# Fitting a minibinder to the helical face of a hemerythrin-like protein

The surface this 94-residue minibinder covers is a mostly helical face of a hemerythrin-like domain-containing protein from Burkholderiales, where nonpolar side chains lie among lysines and glutamates. Nothing here comes from a binding experiment: every structure and outcome is a prediction.

Target sequence: MADDVAHHAELVQELVNDHRQLLEAYHGLKRSADDGDITAFRAALARFKSLLVPHVVKEAYKVYTYLRQTLKARGDMDAYQRVNGYKAEMGHIGEAAIQFIDTYTQAQDDDIDFEQVRSALREIGVLLGDRIRREEADLYPLYRTLN

Starting binder: SDEEREVRRIRRKLRRWRRLADSYRRPGDALDGGGVFSAAELEAYIRALEAMAALIIESTDPELTRELYRLLEEALDLLEEIVGAMRERARRRR

Here is the predicted structure of the unmutated complex.
């Protein structure tokens, strides 16, 4: 039904706020890994997880589902296909970040190699930054216009 | 707690659906899960929900737990429709 996934003007602002907090948490991860500080790394990882996982689910359920349903119903198949491309790309980025979180949450302290952590964080940082910029520049304005 | 027990039950269901979604997936297949997700996207979405369920169990913040649980319930309704659509399409192909 149309009311199951409705448009909410405040959702975009909530998601933009999530992005700010995610970037702060990412930088906390990077700092703790640069310092080689296990205790700080564990805390930063838990915070990053607590921000990232709900954000990914909110986007999939509330943004992408709404956009795909609405654009398909309007017959705007070009925008529909663009959103599908974004969704697939953002899903891969989210999966990579969640896999990073799972890997290091389960790792024993002695098994954590901060050189490998820093390498993974550089890759995640590029992907996360690109995702945030594209969502705020393209995806979220599209969501707002389909009110 | 009763909420933790229910979330663990949900996690078991999500793991079953993940395996089921994977079993319907063919290499390069973009099977449409009722027009909402491809099989690959469905698998990624289920994995995100599994991670959220784990976060709920691990959390010590009651307000976060309630918020995440409500989101999980909403997302599960959509997922049940998608899995149903995938099963129907797989059945028709046979």
């Amino acid at each position: 039904m149309a009311d199951d996934v409705a448009h909410h003007a405040e959702l975009v602002q909530e998601l933009v706020n999530d992005h700010r907090q995610l970037l702060e948490a990412y930088h906390g991860l990077k700092r703790s890994a640069d310092d080689g500080d296990i205790t700080a790394f564990r805390a930063a990882l838990a915070r990053f997880k607590s921000l990232l996982v709900p954000h990914v689910v909110k986007e999939a359920y509330k943004v992408y589902t709404y956009l795909r349903q609405t654009l398909k119903a309007r017959g705007d198949m070009d925008a529909y296909q663009r959103v599908n491309g974004y969704k697939a790309e953002m899903g891969h980025i989210g999966e990579a970040a969640i896999q990073f979180i799972d890997t290091y949450t389960q790792a024993q302290d002695d098994d954590i190699d901060f050189e490998q952590v820093r390498s993974a964080l550089r890759e995640i940082g590029v992907l996360l930054g690109d995702r945030i910029r594209r969502e705020e520049a393209d995806l979220y304005p599209l969501y707002r216009t389909l009110n | 707690s009763d909420e933790e027990r229910e979330v663990r039950r949900i996690r078991r269901k999500l793991r079953r659906w993940r395996r089921l979604a994977d079993s319907y997936r063919r290499p390069g297949d973009a099977l449409d899960g009722g027009g909402v997700f491809s099989a690959a996207e469905l698998e990624a979405y289920i994995r995100a929900l599994e991670a959220m369920a784990a976060l709920i169990i691990e959390s010590t913040d009651p307000e976060l737990t309630r918020e995440l649980y409500r989101l999980l319930e909403e997302a599960l309704d959509l997922l049940e429709e998608i899995v149903g659509a995938m099963r129907e399409r797989a059945r028709r192909r046979r």

The binder initially uses a loop (G35 to F37) and its second and third helices. Each variant is compared with the template, meaning the best design so far.

## 1. E to Q at position 58

The predicted grip on the target loosens. On helix 2, E58 forms a salt bridge with target K49, whereas the glutamine variant cannot be placed reliably. Glutamine is similar in size but neutral, so the lost charge is a plausible cause.

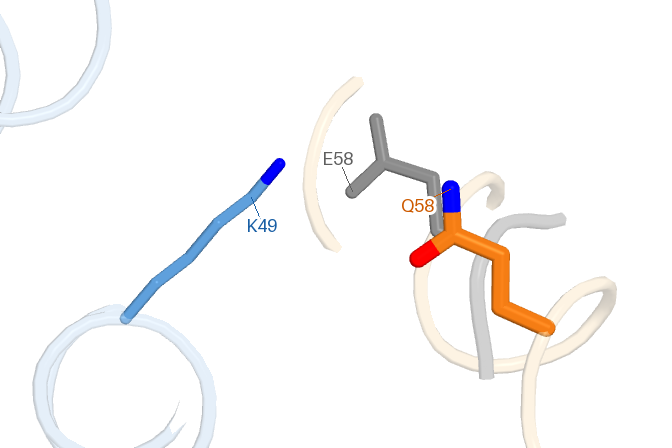
E to Q at position 58 beside target K49, with the old side chain gray, the new one orange and the target residue blue. Here and below, any dashes link polar atoms that lie close in one sampled model; some don't hold up in repeat predictions, and the text doesn't count them.

## 2. A to R at position 40

Against the template, this swap likely loses on binding. A40, on helix 2, has no consistent target partner, and the variant's bound position is uncertain. The contacts do not explain the loss.

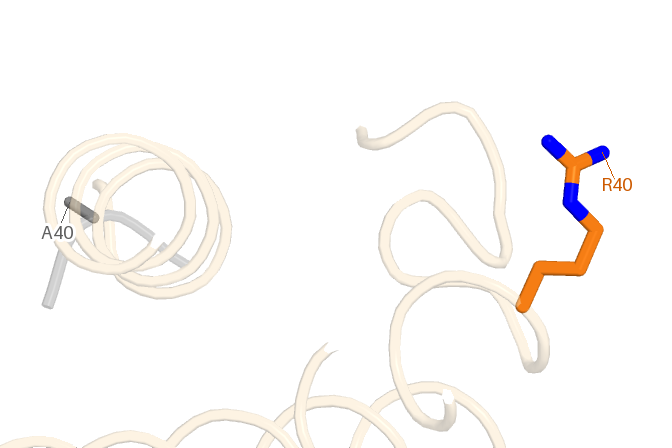
A to R at position 40, overlaid on the template's pose, with no target residue near enough to draw.

## 3. F to L at position 37 and L to F at position 49

It would seem that this pair leaves predicted affinity lower. In the template, loop residue F37 rests against target K87, and L49 on helix 2 meets target V57. The variant has no dependable pose, and either swap could be responsible.

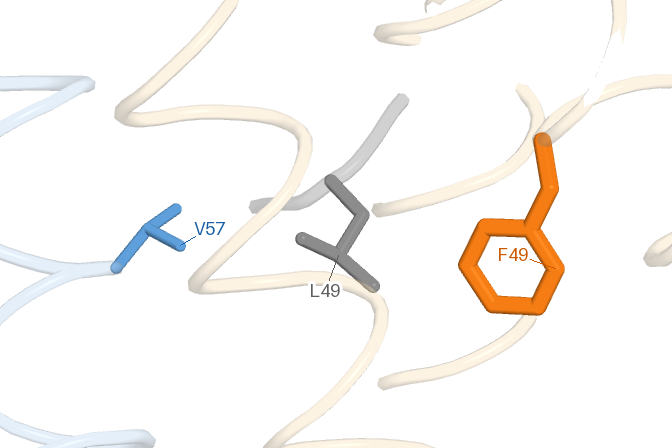
L to F at position 49 near target V57, overlaid on the template's pose.

## 4. L to F at position 49

Predicted affinity goes down for this swap alone. Leucine's contact with target V57 again gives way to an uncertain pose, perhaps because a larger, rigid ring fits poorly there. This could account for the previous loss, though it does not clear the swap at 37.

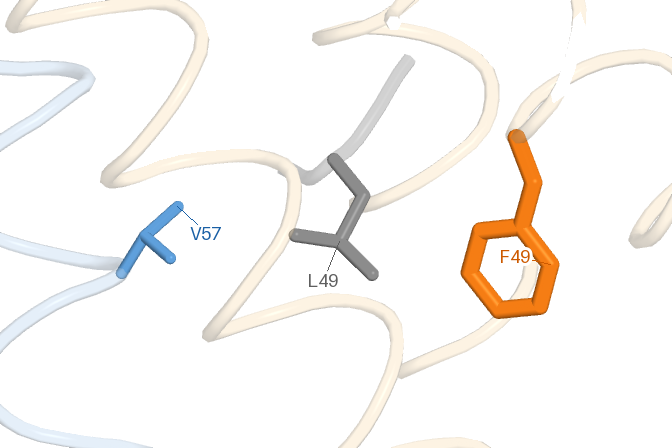
The single L to F swap at position 49, overlaid on the template's pose beside target V57.

## 5. L to V at position 71

With this swap, the modelled association seems to deteriorate. L71 reaches from helix 3 to target V57 and K58, while the variant lacks a trustworthy placement. Valine is shorter and less favorable in helices, and either property might matter.

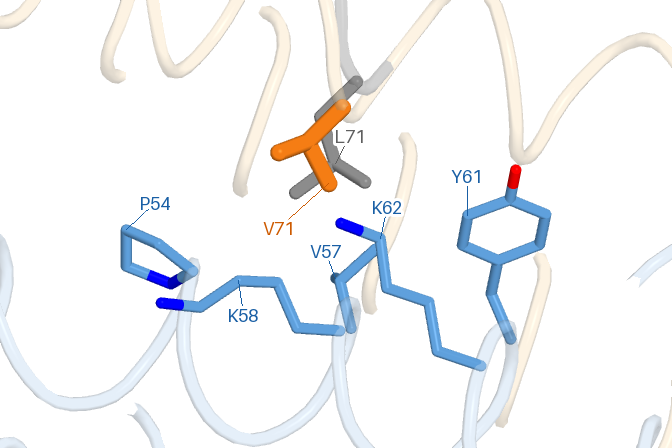
L to V at position 71, with target P54, V57, K58, Y61 and K62.

## 6. E to F at position 41

Relative to the template, this swap is predicted to be detrimental to binding. E41 on helix 2 lies against target K87 and pairs with its charge. Phenylalanine cannot make that salt bridge, which may be why no convincing pose emerges. The starting design remains the template.

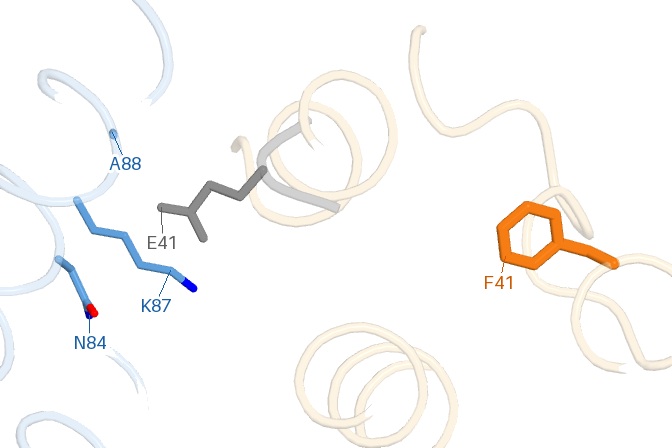
E to F at position 41, overlaid on the template's pose near target N84, K87 and A88.

## 7. A to F at position 44

This variant's computed grip tightens. Alanine on helix 2 only grazes target E95, but phenylalanine lies across V56, G91, G94, E95 and I98. Glycines have no side chain, so they probably leave a shallow hollow that suits a flat ring.

Nearby, binder Y45 gains target V56 and Y61, and binder L49 also reaches Y61, while binder E74 loses it. F44 is carried forward.

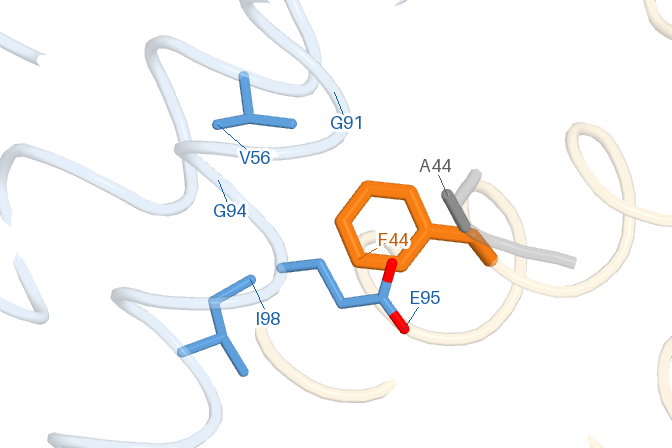
A to F at position 44, with target V56, G91, G94, E95 and I98.

## 8. F to A at position 37 and E to H at position 74

Against the new template, this pair is expected to lose on binding. F37 now sits on target A60 and Y61, and alanine keeps neither contact. On helix 3, E74's salt bridge to target K62 is traded for histidine contacts with D4 and Y61.

Binder Y45 also exchanges target V56 for K87, and binder L78 leaves target T65. Lost packing and lost charge pairing are both candidate causes.

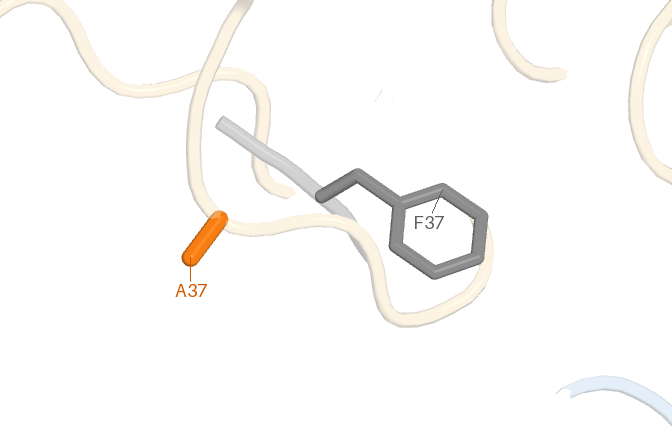
F to A at position 37, with the old binder overlaid on the new pose and no target residue near enough to draw.

## 9. V to D at position 36 and I to G at position 57

These swaps seem to leave predicted affinity far lower. Loop residue V36 has a backbone hydrogen bond with target R68, I57 has no steady target partner, and the variant finds no reliable pose. Aspartate might disturb the loop, or glycine might destabilize helix 2.

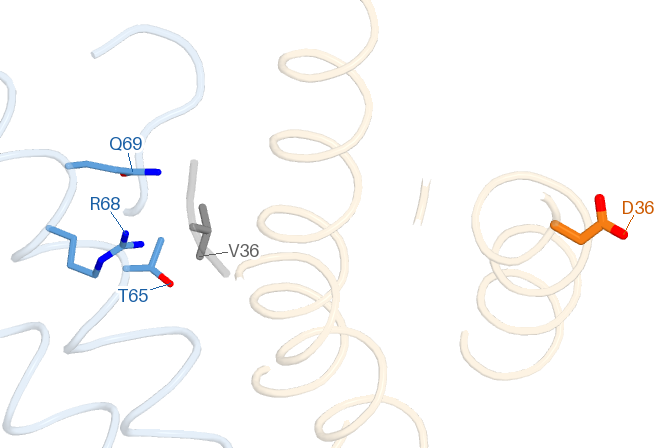
V to D at position 36, overlaid on the template's pose near target T65, R68 and Q69.

## 10. V to D at position 36

Predicted affinity goes down sharply, so this swap suffices for a large loss. The bound arrangement, including the backbone bond to target R68, becomes uncertain. An acid near arginine may look attractive, but the cost of stripping water from it, or a change in loop shape, could outweigh that attraction.

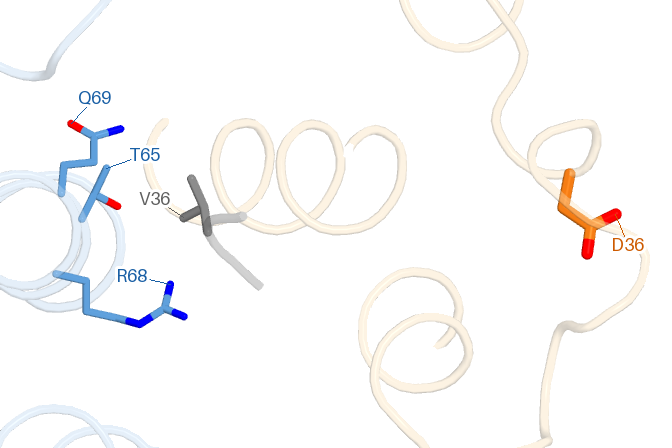
The single V to D swap at position 36, overlaid on the template's pose with target T65, R68 and Q69.

## 11. G to T at position 35 and F to L at position 37

With these swaps, the modelled association seems to hold. T35 loses glycine's backbone hydrogen bond to target R68, and L37 leaves target A60 and Y61 to brush R68 and K87. Binder F44 loses target I98, while binder Y45 loses V56 but gains a backbone hydrogen bond with Y61. That bond may compensate in part, though the contacts do not fully explain the tie. Neither swap is kept.

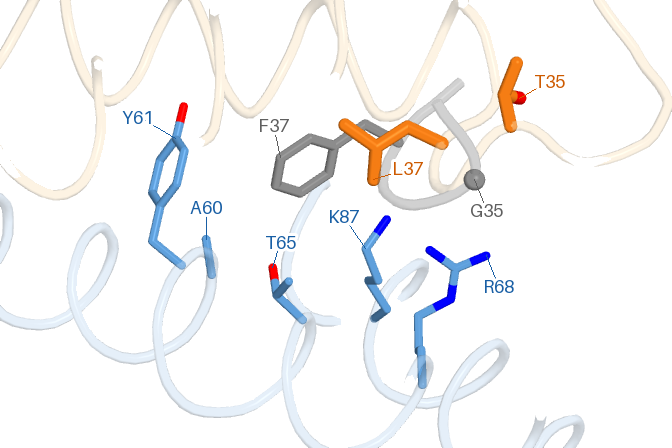
G to T at position 35 and F to L at position 37, with target A60, Y61, T65, R68 and K87.

## 12. L to D at position 78

This swap is expected to be detrimental to binding. L78 on helix 3 covers target Y61 and T65, whereas aspartate retains only Y61. Binder L71 and E74 pick up Y61, but binder E41 loses its bridge to K87 and Y45 loses V56 and Y61. A short, charged side chain probably covers this patch poorly.

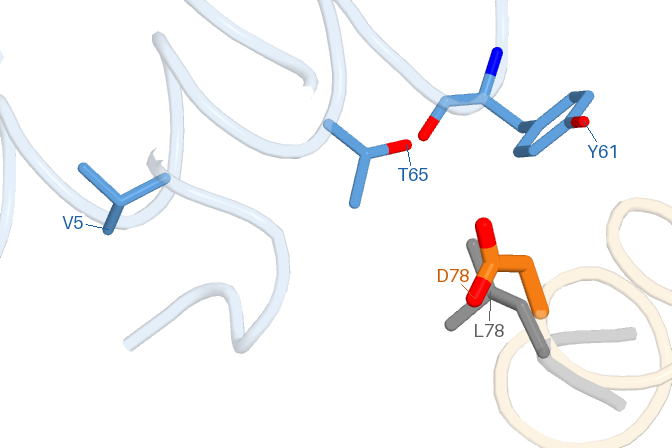
L to D at position 78, with target V5, Y61 and T65.

## 13. A to L at position 51 and A to D at position 54

The predicted grip tightens with these helix 2 swaps. A51 meets only target V53, while leucine also reaches K49 and I98. Binder position 54 goes from no steady contact to a glancing one with K49. Added nonpolar packing and a favorable nearby charge could each help, but their effects are not separated. Both join the template.

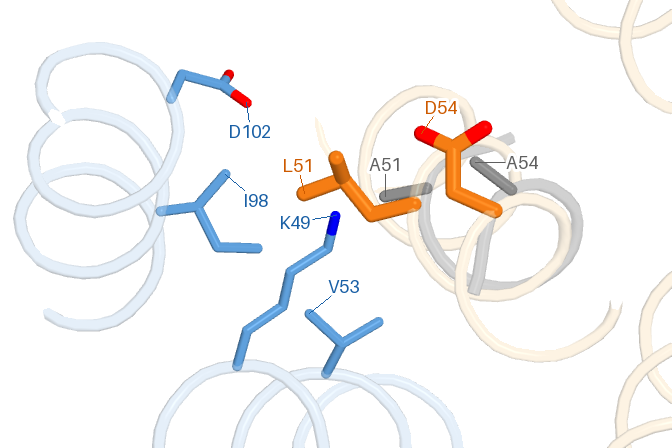
A to L at position 51 and A to D at position 54, with target K49, V53, I98 and D102.

## 14. L to W at position 68

Against the template, this swap is predicted to win on binding. Leucine on helix 3 touches target P54, and tryptophan spans both P54 and S50. Aromatic rings often stack well against proline, so broader coverage is a reasonable explanation. W68 is kept.

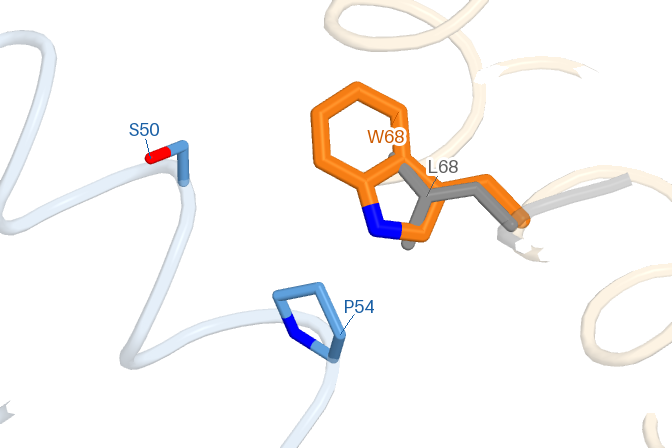
L to W at position 68, with target S50 and P54.

## 15. V to F at position 36 and A to I at position 48

It would seem that this pair leaves computed affinity higher. V36 by now only skims target R68, whereas F36 rests on T65 and has backbone hydrogen bonds with R68 and K87. On helix 2, isoleucine turns alanine's marginal contacts with target V56, V57 and I98 into close packing.

Binder Y45 gains a backbone hydrogen bond with target Y61, while binder F37, F44 and M52 lose K87, V56 and V57, respectively. Both swaps plausibly fill spare room, and both are kept, though neither can be credited alone.

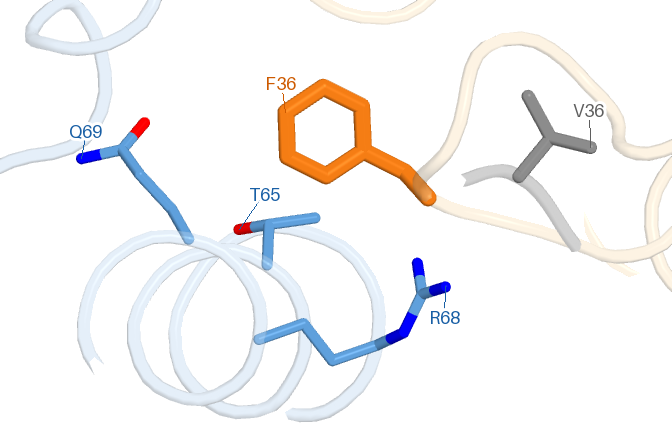
V to F at position 36, with target T65, R68 and Q69.

## What this target wants from a binder

Variant 15 is the best design overall, with predicted binding far better than the start. It carries F36, F44, I48, L51, D54 and W68.

Final binder: SDEEREVRRIRRKLRRWRRLADSYRRPGDALDGGGFFSAAELEFYIRILELMADLIIESTDPELTREWYRLLEEALDLLEEIVGAMRERARRRR

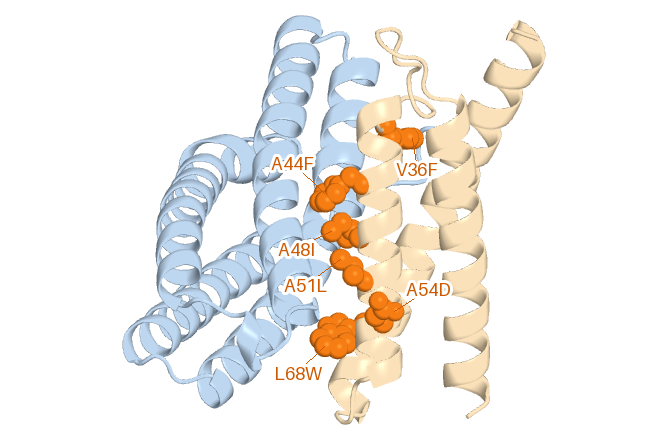
The final complex, with the target pale blue, the binder pale orange and side chains that differ from the start as orange spheres.

The predictions favor fuller nonpolar coverage of the target's helices. The clearest evidence is for aromatics at binder position 44, over target G94, E95 and I98, and at 68, over S50 and P54. Larger hydrophobic residues at 36, 48 and 51, like aspartate at 54, are supported only as parts of pairs.

The models also favor keeping the binder's leucines at 49, 71 and 78, along target V57 and Y61, and its glutamate at 41, opposite K87. Glutamate beats glutamine at 58 in the starting design, although its salt bridge is absent from the final interface.

The swap to avoid most, by prediction, is aspartate at 36. Aspartate at 78, arginine at 40 and valine at 71 are also disfavored, as is phenylalanine at 41 or 49: extra bulk seems to pay only where the target offers both room and suitable chemistry.